The binder, a nanobody, covers a surface formed by three helical segments and neighbouring loops, where hydrophobic side chains lie among charged ones. This surface belongs to a sigma factor-like helix-turn-helix DNA-binding protein from Candidatus Binatus sp. All structures and binding outcomes here are predictions, with no measurements behind them.

Target sequence: MKRQLNARKSTLPDVNHREDEARQLLAALPSQEQRIVRMRFGIDSEDYAVKEVARVLGISEAEVRTVEDKFLGRFRQTGPT

Starting nanobody sequence: QVQLVESGGGLVRPGGSLRLSCAASGSISIILRMGWYRQAPGKQRELVARILLFGNTNYADSVKGRFTISRDNAKNAVYLQMNSLKPEDTAVYYCNALIYGPETKDYWGQGTQVTVSS

The two are predicted to dock like this:
């Protein structure tokens, strides 16, 4: 069906697919959930523990874990096949 | 089951260079961060350098400008280029990775000795 263009060039496999995918998933979240993910995983800052994120944002630790599991569970679903 | 395997340690003179490598193998879903810690005899383990999911990095002040961390996501590998080595860089260097899974947790390598001596 569709052919890979110019497989003989020095174009590497896109080793950044997981990062691009993560950015797309992040952008699709509501803004509060984006803040949680950015803080937990150090995307634009240092990473923070679940308790610290909960304290800073005024939410429960369970809410923090729910959001991170939602975000990261997506990656498990799209892992190697 | 995840294994981290370090390589590249050794003996080098002051001012010299070494490159450490660490590769993660096994059942790996998502590596959230990888990095290097070091521990000298009688001291606490300290962060040297790490690289996070989106590529941003953190360095200990003592190594900034001399050490560079990089990664190869296709190989699940991280590298530490150590230049201008000093005797105070002598330590066991440990690879570390935080990996997402049923229980998201840190994994550690066994360590590789770096000795800087004349």
């Amino acid at each position: 069906m569709k052919r890979q263009l110019n497989a003989r060039k020095s174009t590497l496999p896109d080793v950044n697919h997981r990062e691009d995918e993560a950015r797309q998933l992040l952008a699709a979240l509501p803004s509060q959930e984006q803040r949680i993910v950015r803080m937990r995983f150090g995307i634009d800052s240092e990473d923070y523990a679940v308790k610290e994120v909960a304290r800073v944002l005024g939410i429960s630790e369970a809410e923090v874990r729910t959001v991170e599991d939602k975000f990261l569970g997506r990656f498990r679903q799209t892992g190697p096949t | 089951q995840v294994q981290l395997v370090e390589s590249g340690g050794g003996l080098v003179r002051p001012g010299g260079s070494l490159r450490l490598s660490c590769a993660a193998s096994g059942s790996i879903s998502i590596i959230l961060r990888m990095g290097w810690y070091r521990q000298a005899p009688g001291k606490q383990r300290e962060l040297v350098a790490r690289i996070l999911l989106f590529g941003n990095t953190n360095y200990a002040d003592s190594v900034k400008g001399r050490f560079t961390i990089s990664r190869d996501n296709a190989k699940n590998a991280v590298y530490l280029q150590m230049n201008s080595l000093k005797p105070e860089d002598t330590a066991v260097y440990y690879c570390n990775a935080l990996i997402y899974g049923p229980e998201t947790k840190d994994y550690w390598g066994q360590g590789t000795q770096v000795t800087v001596s004349s």

Residues are numbered sequentially along each chain, not by an antibody scheme. Each variant mutates the best nanobody so far, called the reference, and is compared with it. The starting design has no reliably modelled pose, so its contacts are unknown.

The first variant carries Lys105Gly, which removes a long, positive side chain from CDR3. Computed binding is essentially unchanged, and the starting design remains the reference. The pose is still undefined, and nothing suggests a role for this lysine.

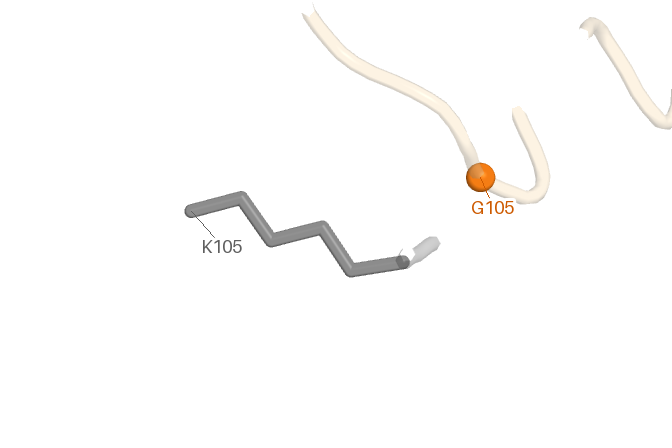
Lys105Gly has no target residue near enough to draw; close-ups show the old side chain in gray, the new in orange and target residues in blue. Only one of the repeated predictions is pictured each time, with dashes for its possible hydrogen bonds; the text follows the consensus of the predictions, so the two can differ.

Ile30Phe and Leu32Gly enlarge one aliphatic side chain of CDR1 and remove another. Together they are predicted to diminish binding. With no dependable pose, the loss cannot be traced to either mutation.

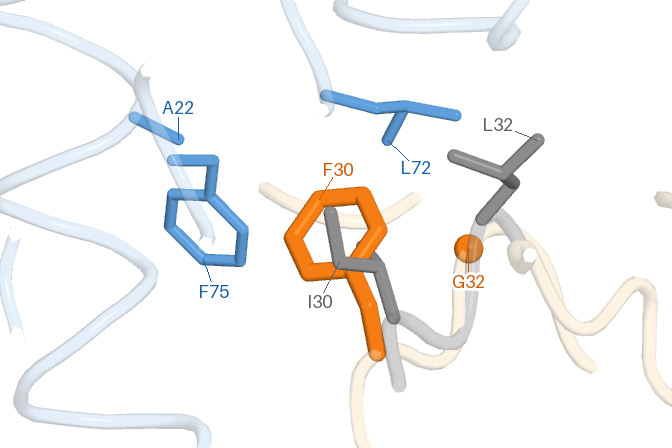
Ile30Phe and Leu32Gly appear with target Ala22, Leu72 and Phe75, the old binder laid onto the new pose.

In CDR2, Leu53Tyr exchanges a branched side chain for a larger phenolic ring. Computed binding goes down. The nanobody's placement remains uncertain, so no contact explains the result.

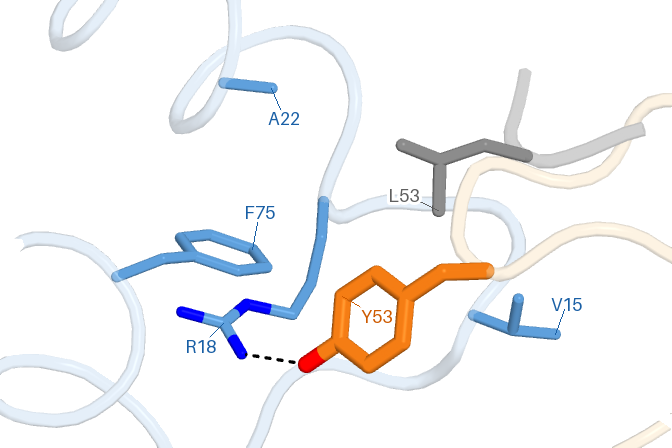
Leu53Tyr is shown with target Val15, Arg18, Ala22 and Phe75.

Arg50Pro and Leu52Phe remove a charge from CDR2 and add an aromatic ring. The pair lowers computed binding and leaves the pose unresolved. Proline lacks a backbone amide hydrogen and may disturb the strand leading into the loop, although its effect is not isolated.

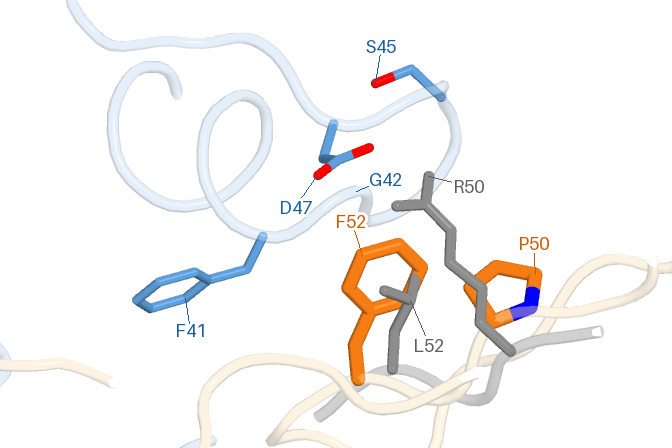
Arg50Pro and Leu52Phe are drawn with target Phe41, Gly42, Ser45 and Asp47.

Gly55Gln adds a side chain in CDR2, while Tyr100Phe removes a hydroxyl in CDR3. This variant is predicted to diminish binding. No trustworthy pose emerges to distinguish lost backbone freedom from a lost polar group.

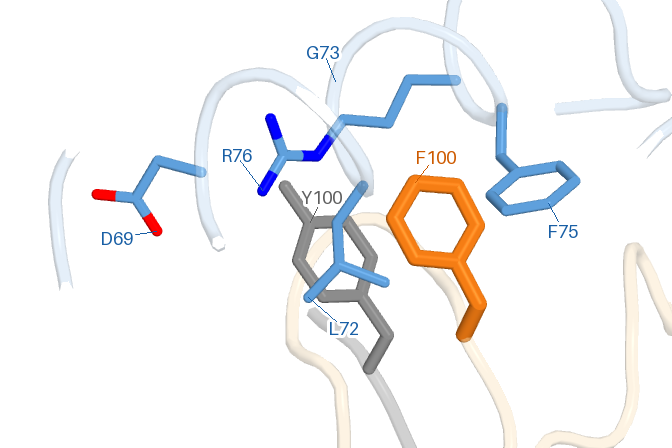
Tyr100Phe appears with target Asp69, Leu72, Gly73, Phe75 and Arg76.

Phe54Arg replaces an aromatic ring in CDR2 with a flexible, positive side chain. Computed binding falls. Contacts cannot be assigned, but a need for hydrophobic surface here is one plausible reading.

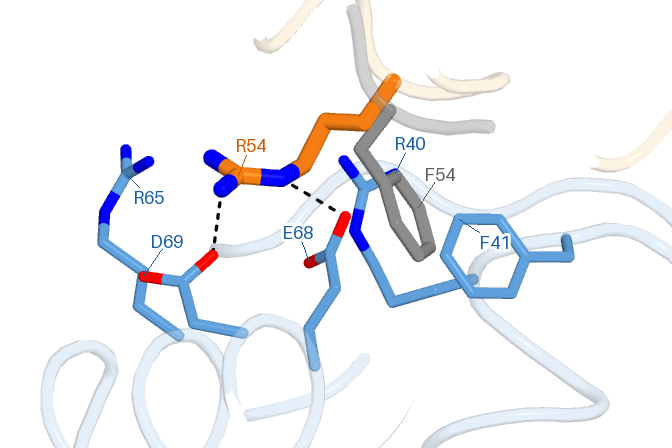
Phe54Arg is shown with target Arg40, Phe41, Arg65, Glu68 and Asp69, the old binder laid onto the new pose.

Leu53Ile moves a branch point in CDR2 while preserving size and hydrophobicity. Predicted binding stays about level, and the mutation is not kept. The pose is again uncertain, though the position seems to accept an aliphatic isomer more readily than tyrosine.

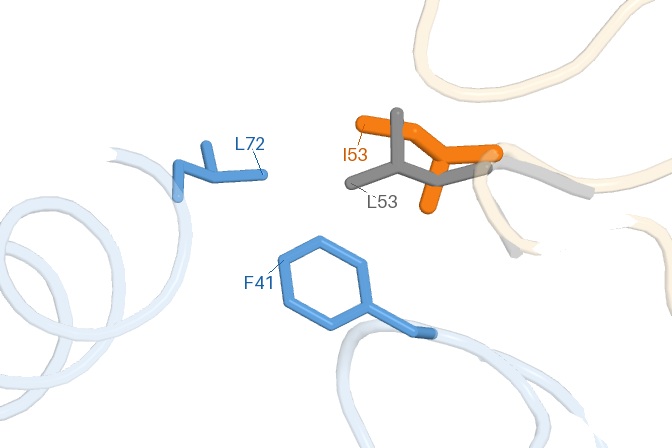
Leu53Ile is drawn with target Phe41 and Leu72, the old binder superposed on the new pose.

Ile30Tyr introduces a bulky ring into CDR1. Computed binding goes down, with no settled pose to explain why. Both variants with an aromatic residue here fare poorly, but only this one isolates the position.

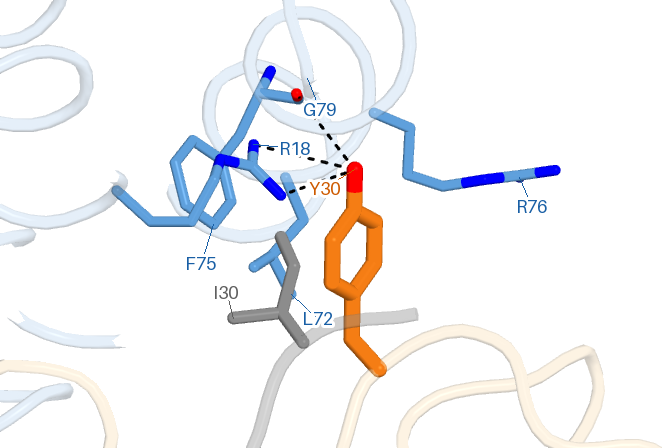
Ile30Tyr appears with target Arg18, Leu72, Phe75, Arg76 and Gly79.

Ser29Asp replaces a small hydroxyl side chain in CDR1 with a carboxylate. Computed binding holds steady, so the starting design is still the reference. Asp29 forms a modelled salt bridge with target Arg76, whose benefit may be offset by the cost of stripping water from the charges.

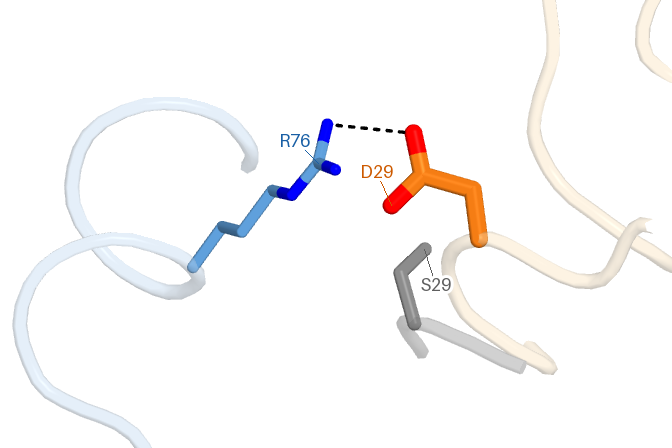
Ser29Asp is shown with target Arg76.

Asn56Arg lengthens a neutral CDR2 side chain and gives it a positive charge. The mutation is predicted to boost binding, and this variant becomes the reference. Arg56 forms a salt bridge with target Glu46, rests against Ser45 and hydrogen-bonds to that serine's backbone. Its reach and charge probably suit this acidic target loop, helping to define a pose.

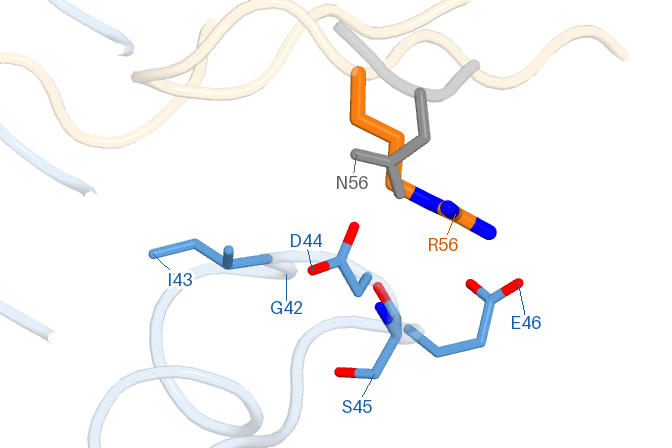
Asn56Arg is drawn with target Gly42, Ile43, Asp44, Ser45 and Glu46.

Ser29Leu is combined with Leu52Phe. In the reference, Ser29 only grazes target Arg76, and Leu52 lies against target Gly42 and Asp47. Computed binding goes up sharply, and both mutations are carried forward. The nanobody adopts a different pose, in which Leu29 contacts target Phe75 and Arg76 and its backbone hydrogen-bonds to target Arg18. Phe52 keeps the same partners as the leucine it replaces. Added nonpolar contact is a likely contributor, but neither mutation can be credited alone.

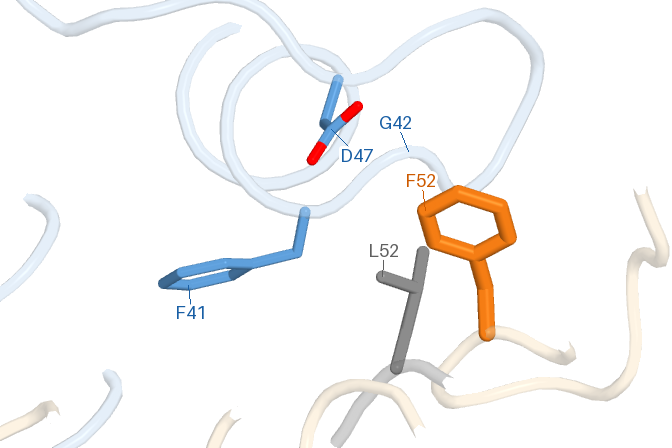
Leu52Phe appears with target Phe41, Gly42 and Asp47.

Leu32Val shortens a CDR1 side chain that sits against target Phe41 and Leu72. Computed binding drops steeply, and the nanobody can no longer be placed reliably. Valine is also hydrophobic, so leucine's reach and shape probably matter for meeting these two target residues.

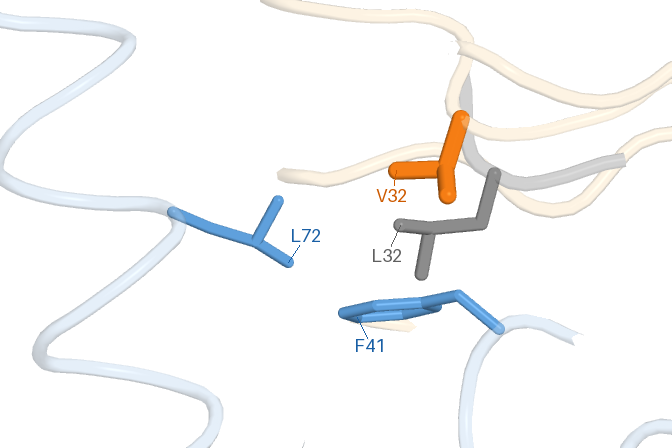
Leu32Val is shown with target Phe41 and Leu72.

Pro102Asp alters a CDR3 residue in marginal contact with target Arg76. It is predicted to diminish binding greatly, and the pose becomes uncertain. A nearby arginine is apparently not enough to favor an acid here, perhaps because proline holds the loop in a useful shape.

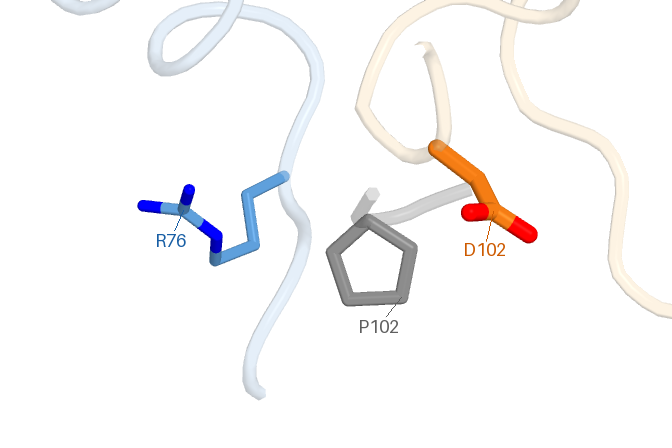
Pro102Asp is drawn with target Arg76, the variant laid onto the earlier design's pose.

Also in CDR3, Thr104Leu replaces a residue that just brushes target Glu68 and Leu72. Computed binding rises, making this variant the reference. Leu104 packs against target Phe41 and Leu72. Binder Leu98 also gains contact with Phe41, while binder Leu53 loses its contact with target Phe71. The longer, nonpolar side chain likely covers more of the hydrophobic patch already engaged by binder Leu32.

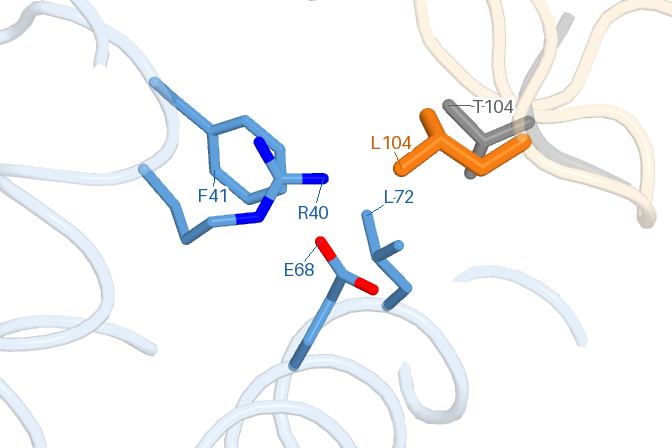
Thr104Leu appears with target Arg40, Phe41, Glu68 and Leu72.

Arg33Phe and Arg56Leu remove two positive charges. Arg33, in CDR1, forms a salt bridge with target Asp47. In the current pose, Arg56 hydrogen-bonds to the backbone of target Gly42 and Ser45 and lies along Asp44 and Ser45. A large fall in computed binding follows. Phe33 finds no lasting partner, and Leu56 retains the packing without the hydrogen bonds. Binder Phe52 gains contact with target Phe41, but binder Leu98 loses it, and binder Leu32 parts from target Leu72. The acidic loop seems to favor charged hydrogen-bond donors, though each mutation's share is unknown.

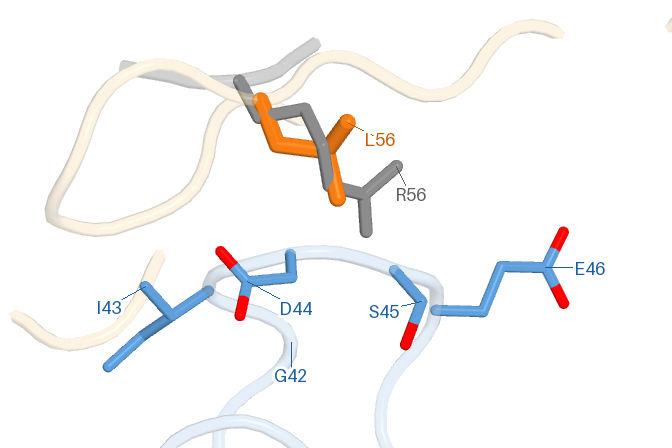
Arg56Leu is shown with target Gly42, Ile43, Asp44, Ser45 and Glu46.

Arg50Ile is paired with Tyr100Gly. Arg50 makes another salt bridge to target Asp47, while Tyr100 lies against target Leu72 and Arg76 and hydrogen-bonds to the latter. Computed binding goes far down. Ile50 makes no persistent contact, and Gly100 scarcely reaches Leu72. Binder Leu32 and Pro102 lose their packing against target Leu72 and Arg76, respectively. New contacts, including a hydrogen bond from the backbone of binder Gly101 to Arg76, do not compensate. The lost salt bridge, the lost ring or both could be responsible.

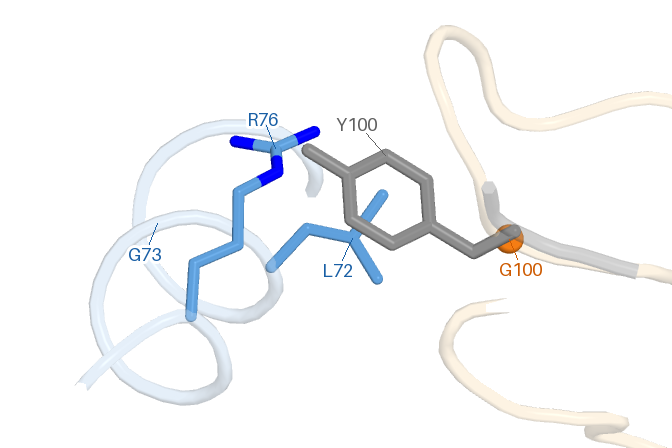
Tyr100Gly is drawn with target Leu72, Gly73 and Arg76.

Phe54Tyr adds a hydroxyl to the CDR2 ring nestled among target Glu19, Ala22, Arg23, Leu26 and Ile43. The mutation is predicted to diminish binding and is not kept. Tyr54 retains those neighbours and adds hydrogen bonds to the backbone of target Ala22 and Arg23, so the contacts alone do not explain the loss. Burying a polar group may cost more than the bonds return, a reading that also fits Phe54Arg.

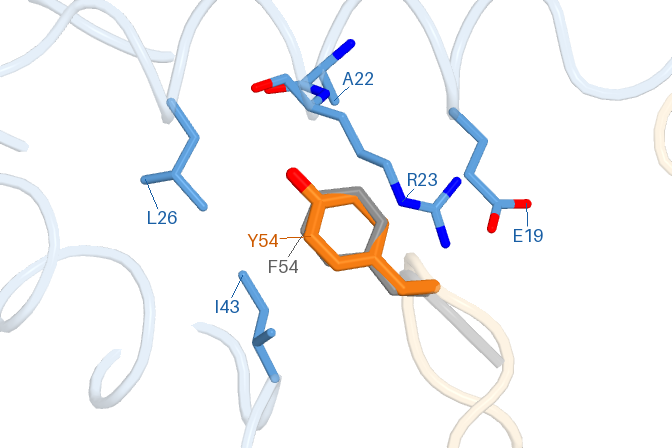
Phe54Tyr appears with target Glu19, Ala22, Arg23, Leu26 and Ile43.

The best design overall carries Ser29Leu, Leu52Phe, Asn56Arg and Thr104Leu. Its computed binding is far above that of the starting design, and its interface is modelled with confidence.

Final nanobody sequence: QVQLVESGGGLVRPGGSLRLSCAASGSILIILRMGWYRQAPGKQRELVARIFLFGRTNYADSVKGRFTISRDNAKNAVYLQMNSLKPEDTAVYYCNALIYGPELKDYWGQGTQVTVSS

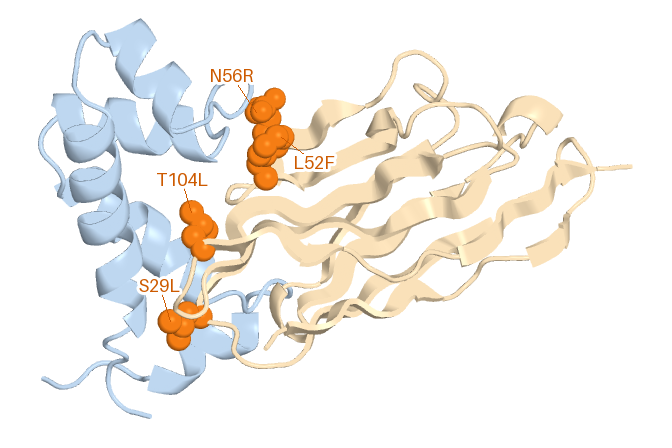
The whole final complex shows the target in pale blue and the binder in pale orange, with side chains that differ from the start as orange spheres.

The predictions favor a binder that meets the target's acidic loop with arginines and its helices largely with hydrophobic side chains. At the loop, binder Arg33 and Arg50 pair with target Asp47, Arg56 donates hydrogen bonds to the backbone, and Phe52 lies over target Gly42 and Asp47. Framework Arg71 adds an untested salt bridge to target Glu19. On the helices, binder leucines 32, 98 and 104 gather around target Phe41, with 32 and 104 also reaching Leu72. Binder Leu29 and Ile30 cover target Phe75, Tyr100 and Pro102 meet target Arg76, and Phe54 fills the site around target Ala22, Leu26 and Ile43.

The predictions disfavor polar or charged groups at binder position 54, tyrosine at 30 or 53, a shorter side chain at 32 and aspartate at 102. They also argue against replacing the loop-facing arginines or Tyr100, although that evidence comes from paired mutations. An added salt bridge or hydrogen bond does not by itself raise computed binding, which appears to depend on whether the side chain's size and polarity suit its surroundings.